Mutating a minibinder against a Pseudomonas aeruginosa oxidoreductase

The target is an NAD(P)-dependent oxidoreductase from Pseudomonas aeruginosa.

Target sequence: GLAVVAAPVFGRTDVAEAGKLNIVVGGPEEAIEQVKALLEIMGQKTWFFGKDPRGAMAVKISGNFMIASAIESMGESVALVKRLGVEPGRFMELMSSTLFDAPVYRNYGPQIVEQRFTPARFRLVLGLKDVDLALSAGKRHNVPLPLASLLHDVLLEAIAHGDGESDWTALAKVALSRSGQI

Starting minibinder: MTLRELFSRMRRVLEELGEDFEEVEDEDDFEDFDEDSTVIFVVDPGGRIVAIAIIDSDGRVVVLRRRR

The two are predicted to dock like this:
């Protein structure tokens, strides 16, 4: 029969334009070899996660859940330091240049500090979809995801306040609102 | 890489191999190929690529299907 190769990717549009995406691939090795030239067009490195395409999809779902978690923790931390009189830009510069020196923090941190939630690079309703995928997989396989459950409700709160079409960093707006700072 | 740029590169490679693919899905609102994108390849038992599906961040799908 037919073989399926799943190839989700990690990397923002600018990374994709540079041909530097990290590609997560799952499928029979013989089929992956047949599409190798196409994978090389897509990105700089391909990461194999087994012959079942569902493994690659699980890696992608989990990675997106980790990104949403990072955004939430940055939003709550910014709200806290602001309340205590700390300049949030300096706080985020420290964190993203030391302990959290990674694209997720370097790119989303400034957005959160500057409260730049429009135009969306990734709409918040899509963030809810990604968190729902993680929860569904967890439910199906008896893996509890309490942080994802929390994120689900915060995303719904953002949507109820009209931020569904804002960037998903608008999660950080909820922390500010809950603390009376906006 | 934009989704259109990815399509263009893939089509060129497929054409150089003598393969003829047609696009079968509407792409009116396709924006960017990014971290929420997924590509699905379908390969037959003989090792030929039968279809390529590209799923964007909005969950919209564009399919390139081999004509023969």
């Amino acid at each position: 029969g037919l073989a399926v190769v799943a190839a989700p990717v990690f990397g923002r549009t600018d990374v994709a334009e540079a041909g530097k995406l990290n590609i997560v691939v799952g499928g029979p090795e013989e089929a992956i070899e047949q599409v190798k030239a196409l994978l090389e067009i897509m990105g700089q490195k391909t990461w194999f996660f087994g012959k079942d395409p569902r493994g690659a999809m699980a890696v992608k779902i989990s990675g997106n859940f980790m990104i949403a978690s990072a955004i939430e923790s940055m939003g709550e931390s910014v709200a806290l330091v602001k309340r205590l009189g700390v300049e949030p830009g300096r706080f985020m510069e420290l964190m993203s240049s030391t302990l959290f020196d990674a694209p997720v923090y370097r790119n989303y941190g400034p957005q959160i500090v500057e409260q730049r939630f429009t135009p969306a690079r990734f709409r918040l309703v899509l963030g809810l979809k990604d968190v729902d995928l993680a929860l569904s997989a967890g439910k199906r396989h008896n893996v509890p995801l309490p942080l994802a459950s929390l994120l689900h409700d915060v995303l719904l709160e953002a949507i109820a306040h009209g931020d569904g079409e804002s960037d998903w960093t608008a999660l950080a707006k909820v922390a500010l609102s809950r603390s009376g700072q906006i | 890489m934009t989704l259109r740029e990815l399509f263009s590169r893939m089509r060129r490679v497929l054409e150089e191999l003598g393969e003829d693919f047609e696009e079968v899905e509407d792409e009116d609102d396709f924006e960017d190929f990014d971290e929420d994108s997924t590509v699905i390849f379908v390969v037959d038992p003989g090792g030929r690529i039968v279809a390529i599906a590209i799923i964007d961040s909005d969950g919209r799908v564009v399919v390139l299907r081999r004509r023969r």

Nothing here is measured: all structures and effects on binding are computer predictions.

1. The first round, p.Asp32Leu/p.Asp34Leu/p.Ser57Lys, is predicted to leave binding about the same. In the binder's loops, Leu34 settles against target Val9, Leu21 and Met42, and Lys57 reaches target Phe122 and Leu126. However, position 32 leaves target Thr13, and binder Phe33 loses target Val9 and Leu21, so gains and losses may cancel. The starting design stays.

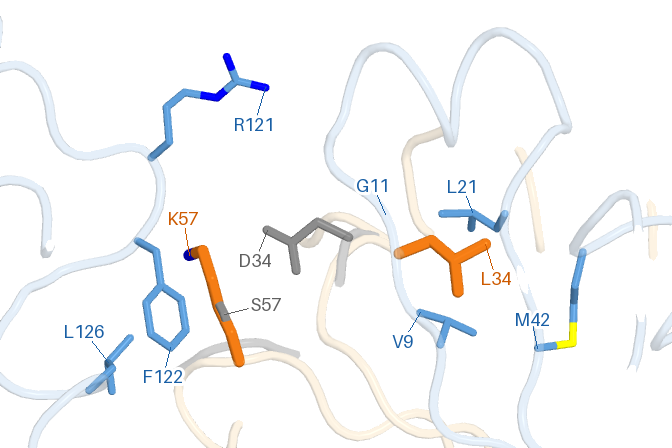
p.Ser57Lys and p.Asp34Leu near target Val9, Leu21, Met42, Phe122 and Leu126, with old side chains gray, new ones orange and target residues blue. Only one of the repeated predictions is pictured each time, with dashes for its possible hydrogen bonds; some don't hold up in repeat predictions, and the text doesn't count them.

2. p.Met10Phe/p.Asp29Glu/p.Ser37Asn is predicted to improve binding. On the binder's helix, Phe10 keeps methionine's contacts with target Leu38 and Met42 and adds Ile41, plausibly because a broad ring covers more of this hydrophobic patch. Binder Asn37 retains the backbone hydrogen bond to target Val9, while Glu29 makes no lasting contact. All three mutations carry forward.

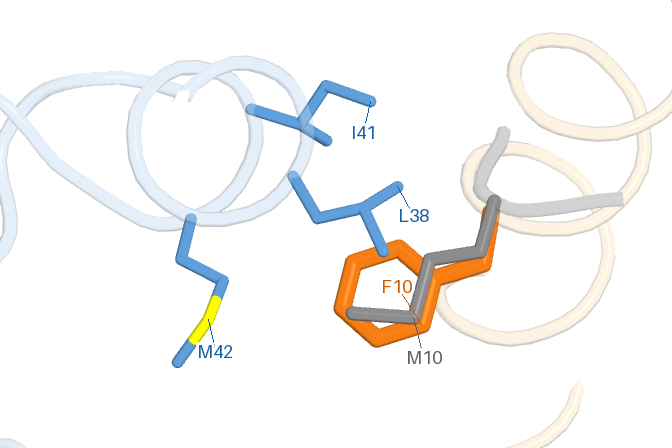
p.Met10Phe beside target Leu38, Ile41 and Met42.

3. With p.Asn37Phe/p.Val39Ile/p.Ile40Thr, the prediction is impaired binding. All three lie in the binder strand that pairs with the target. Phe37 touches target Val9 and Met42 but gives up the backbone bond to Val9, Thr40 loses target Ala6, and Ile39 behaves like valine. Weaker strand pairing is a likely cost, and the round 2 design stays.

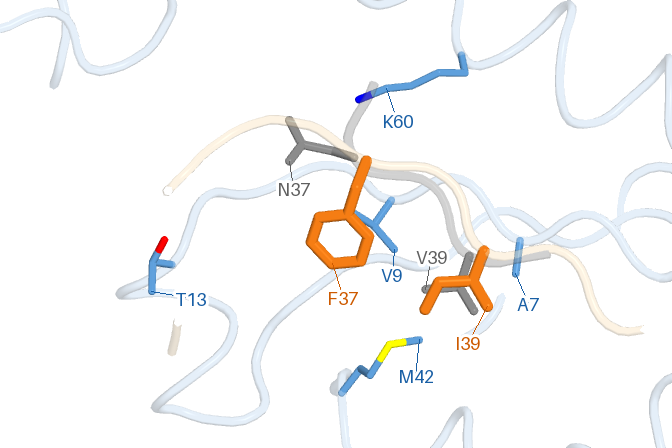
p.Val39Ile and p.Asn37Phe near target Ala7, Val9 and Met42.

4. Binding is predicted to improve with p.Asp32Glu/p.Glu35His/p.Val42Gly. Binder Glu35 hydrogen-bonded to target Asn64 but sat near the like-charged Asp130. His35 hydrogen-bonds to that aspartate instead and still rests against target Met57 and Lys60, so relief of repulsion may contribute. Binder Glu32 grazes target Arg54, and Gly42 largely gives up target Leu2. This becomes the best design so far.

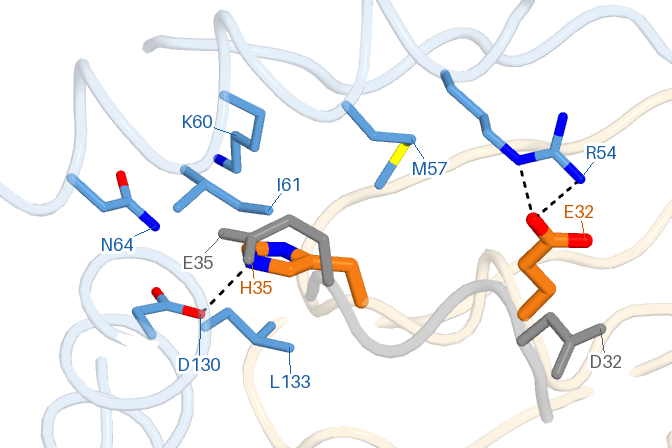
p.Glu35His and p.Asp32Glu near target Arg54, Met57, Lys60 and Asp130.

5. p.Met1Ile/p.Leu14Tyr/p.Phe33Trp/p.Val50Arg is predicted to impair binding. Binder Trp33 and Arg50 reach the same target residues as their predecessors, but Ile1 loses a backbone bond to target Thr13. On the helix, Tyr14 makes no lasting contact and Phe10 loses target Leu38 and Ile41, which suggests a displaced helix. The mutations are dropped.

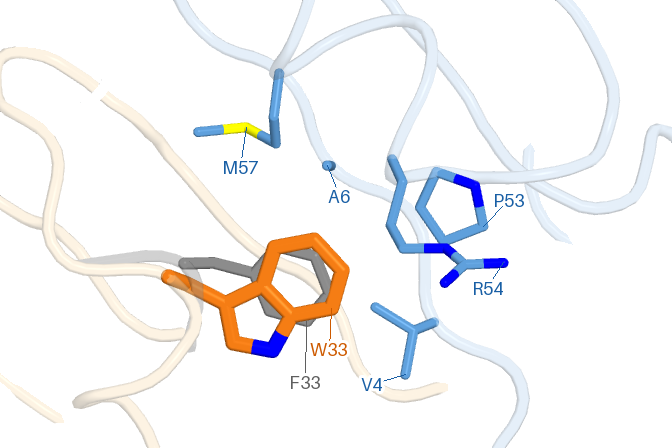
p.Phe33Trp among target Val4, Pro53, Arg54 and Met57.

6. p.Glu32Ile/p.His35Asn/p.Asn37Gln/p.Ile40Lys is predicted to impair binding severely. The smaller Asn35 loses histidine's contacts with target Met57 and Lys60 and its bond to Asp130. Binder Ile32 leaves target Arg54, and neighboring Phe33 loses target Val4, Pro53 and Met57. Gln37 and Lys40 preserve their strand contacts, so the damage appears to center on the loop. The round 4 design stays.

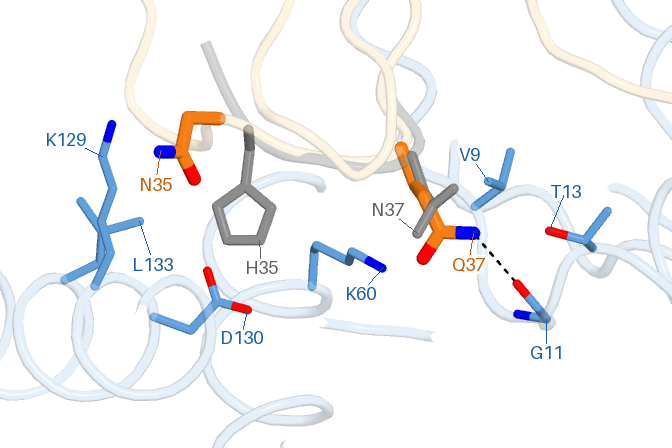
p.His35Asn and p.Asn37Gln near target Val9, Lys60 and Asp130.

7. Predicted binding is essentially unchanged by p.Leu14Arg/p.Asp36Glu. The longer Glu36 in the binder's loop adds a hydrogen bond to target Asn64, while remaining near Phe122 and Asp130. On the helix, Arg14 loses leucine's light touch on target Leu38, and Phe10 loses target Met42, perhaps offsetting the gain. The pair is set aside.

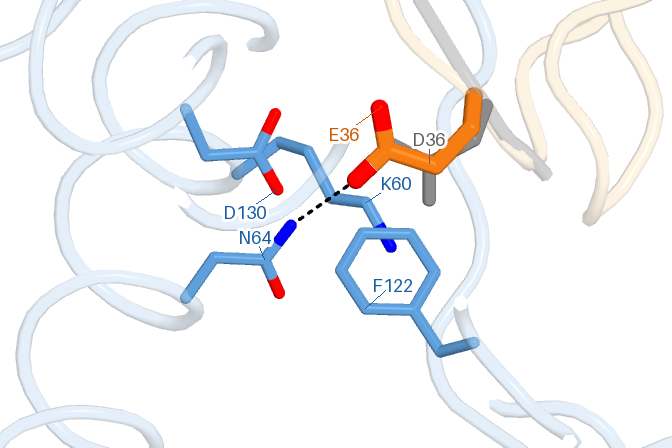
p.Asp36Glu near target Asn64, Phe122 and Asp130.

8. p.Phe7Ala/p.Asp36Glu is predicted to improve binding. This time Glu36 forms a salt bridge with target Lys129 and lies against Leu126 as well as Phe122. Binder position 7 has no lasting target contact before or after, yet Leu14 now rests firmly on target Leu38. Given round 7, the benefit cannot be assigned to glutamate alone. Both mutations are kept.

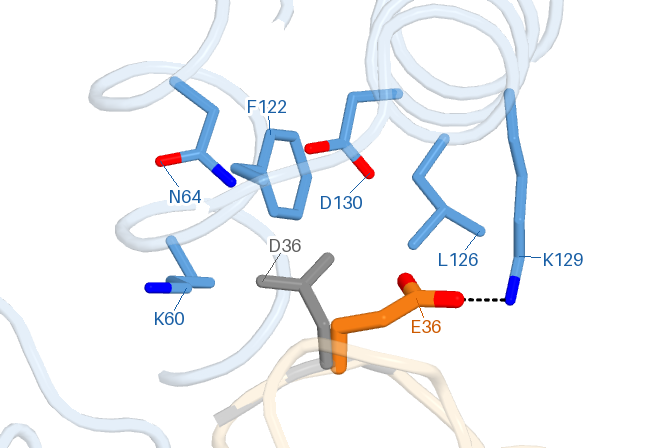
p.Asp36Glu with target Phe122, Leu126, Lys129 and Asp130.

9. A large impairment of binding is predicted for p.Phe10Met/p.Leu14Tyr/p.His35Tyr/p.Gly42Ile. Binder Met10 loses target Ile41, and Tyr14 only brushes Leu38. Tyr35 reaches target Ile61 and Leu133 but forfeits Lys60 and the bond to Asp130, while binder Phe33 loses target Pro53 and Arg54. Ile42 gains target Leu2 and Val4, apparently too little compensation. The round 8 design stays.

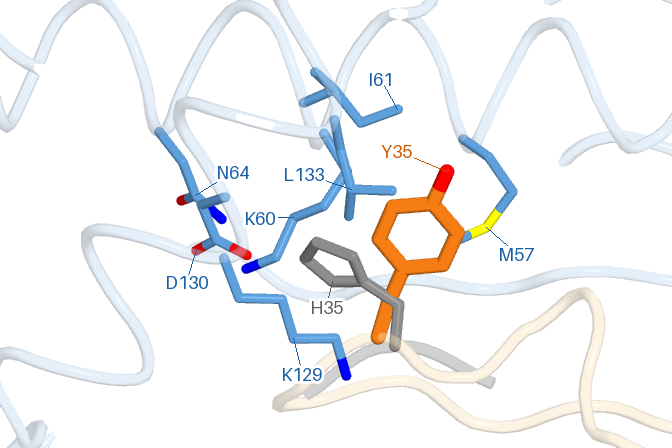
p.His35Tyr near target Met57, Lys60, Ile61, Asp130 and Leu133.

10. p.Leu14Trp/p.Thr38Ile/p.Val43Asp is predicted to impair binding greatly. The variant cannot be placed reliably on the target, so its contacts are unknown. Previously, binder Leu14 met target Leu38, Thr38 met target Pro8 and Met57, and Val43 met target Ala31 while pairing with Ala3. Bulk at position 14 or charge in the nonpolar site at 43 could be responsible. None is kept.

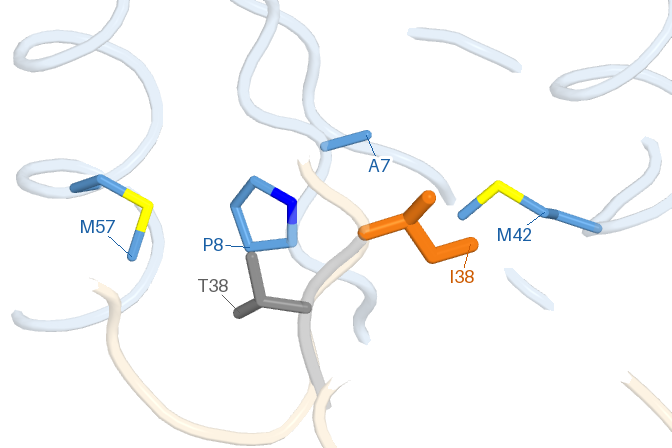
p.Thr38Ile, overlaid on the earlier design's pose, near target Pro8 and Met57.

11. For p.Glu32Gln/p.Glu36Asn/p.Phe41Met, binding is predicted to be impaired. Neutral Gln32 leaves target Arg54, and Asn36 loses the salt bridge to target Lys129, although binder Asp34 takes it up. In the strand, Met41 retains target Val5 and Val35 but misses Leu38 and Leu39, suggesting that it fills this hydrophobic site less well than phenylalanine. The best design so far is unchanged.

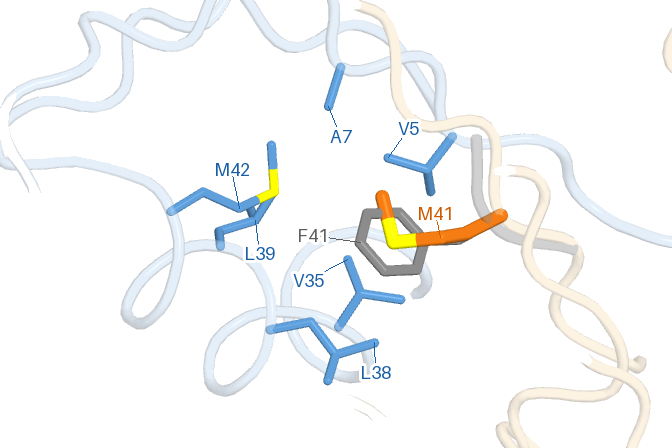
p.Phe41Met among target Val5, Val35, Leu38 and Leu39.

12. p.Leu6Val/p.Ile52Asp is predicted to impair binding sharply, and no dependable complex emerges. Binder Leu6, on the helix, only grazed target Ile41 and Met42, and Ile52, in a strand, only grazed target Leu38. Such slight contacts do not explain the result, though a charged aspartate might disrupt the binder's own core. Both mutations are discarded.

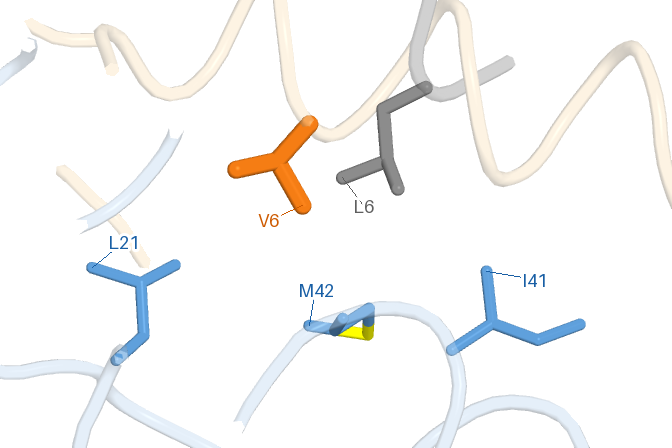
p.Leu6Val near target Leu21, Ile41 and Met42.

13. p.Phe10Val/p.Glu32Lys/p.Phe41Met brings a large predicted impairment of binding. The short Val10 loses target Leu38, Ile41 and Met42, and binder Met41 again misses target Leu38 and Leu39. Lys32 leaves target Arg54, whose charge it now shares. Removing both aromatic rings probably uncovers much of the hydrophobic patch. The round 8 design stays.

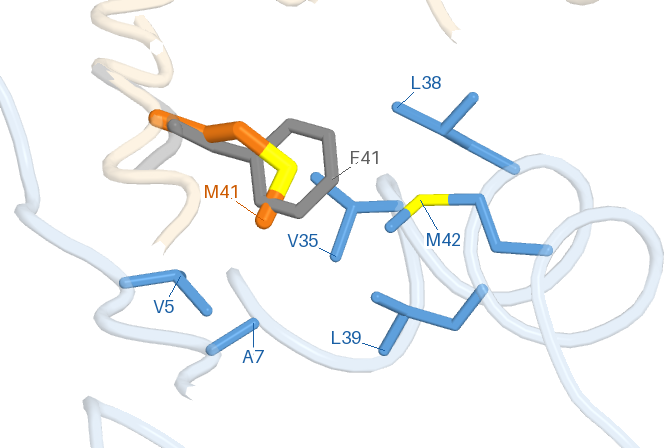
p.Phe41Met beside target Val5, Val35, Leu38 and Leu39.

14. Binding is predicted to improve with p.Asp28Gly/p.Arg68Asn. Neither binder position, one in a loop and one at the C terminus, has a lasting target contact before or after, and binder Glu32 even loosens from target Arg54. The contacts offer no explanation. Both mutations join the best design so far.

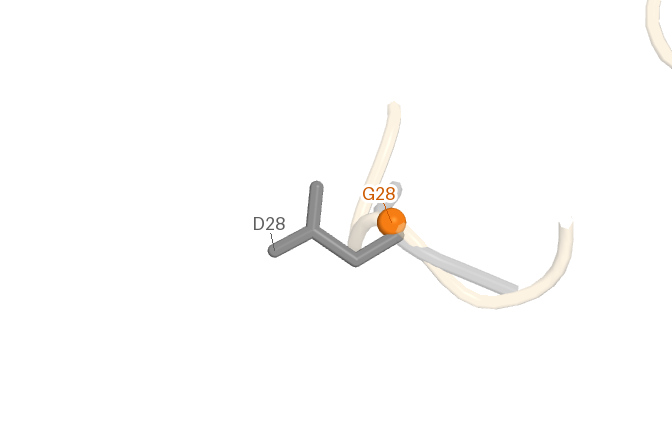
p.Asp28Gly, with no target residue close enough to draw.

15. p.Glu32Val/p.Pro45Asp/p.Val50Thr is predicted to impair binding. Binder Asp45 gains a hydrogen bond to the backbone of target Gly1, but Val32 loses the faint contact with target Arg54, and the more polar Thr50 withdraws from target Leu2. These losses, or the loss of proline's rigidity, may outweigh the new bond. The round 14 design stays.

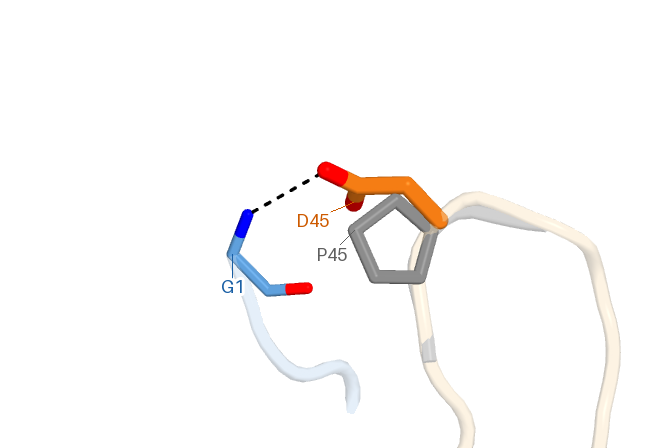
p.Pro45Asp beside target Gly1.

16. The prediction for p.Val13Thr/p.Phe30Leu/p.Ile40Val/p.Val61Thr is improved binding. The mutated sites change little: Thr13 still meets target Leu38 and Ile41, Leu30 and Val40 skim target Val4, and Thr61 makes no lasting contact. Elsewhere, binder Glu32 forms a salt bridge with target Arg54, Phe33 gains target Ala6, and Glu29 gains target Leu2, suggesting a better-seated loop. All four are kept.

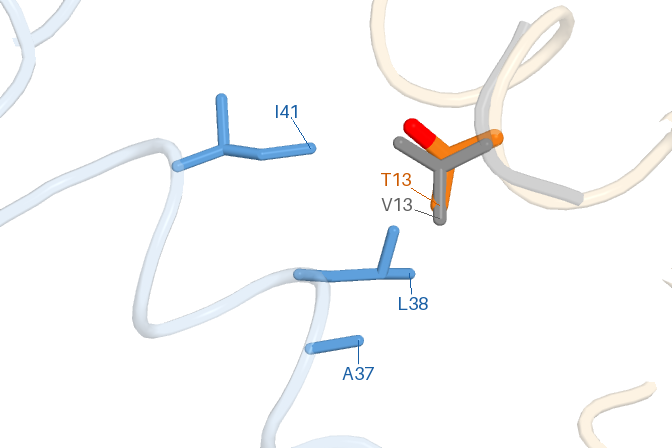
p.Val13Thr near target Ala37, Leu38 and Ile41.

The best design overall combines rounds 2, 4, 8, 14 and 16 and is predicted to bind far better than the start, with a confidently modelled interface.

Final sequence: MTLRELASRFRRTLEELGEDFEEVEDEGELEEFDHENTVVFGVDPGGRIVAIAIIDSDGRTVVLRRRN

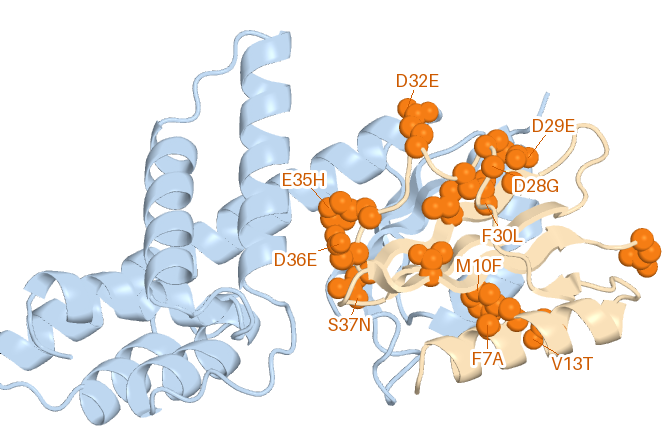
The final complex, with the target pale blue, the binder pale orange and side chains that differ from the start as orange spheres.

For this target, the predictions favor a binder strand whose residues 37, 39, 41 and 43 pair by backbone hydrogen bonds with target Val9, Ala7, Val5 and Ala3. Beside it, they favor phenylalanine at binder positions 10 and 41, supported by Leu14, over the hydrophobic patch of target Val35, Leu38, Leu39, Ile41 and Met42. In the binder's loop, they favor Phe33 against target Pro53 and Met57, His35 bonded to target Asp130, and glutamates at 32 and 36 facing target Arg54 and Lys129.

They disfavor designs with smaller side chains at binder 10 or 41, aromatics at 14 or 37, asparagine or tyrosine at 35, or aspartate at the nonpolar positions 43 and 52. Every round changes several residues, so these preferences are inferences from combinations.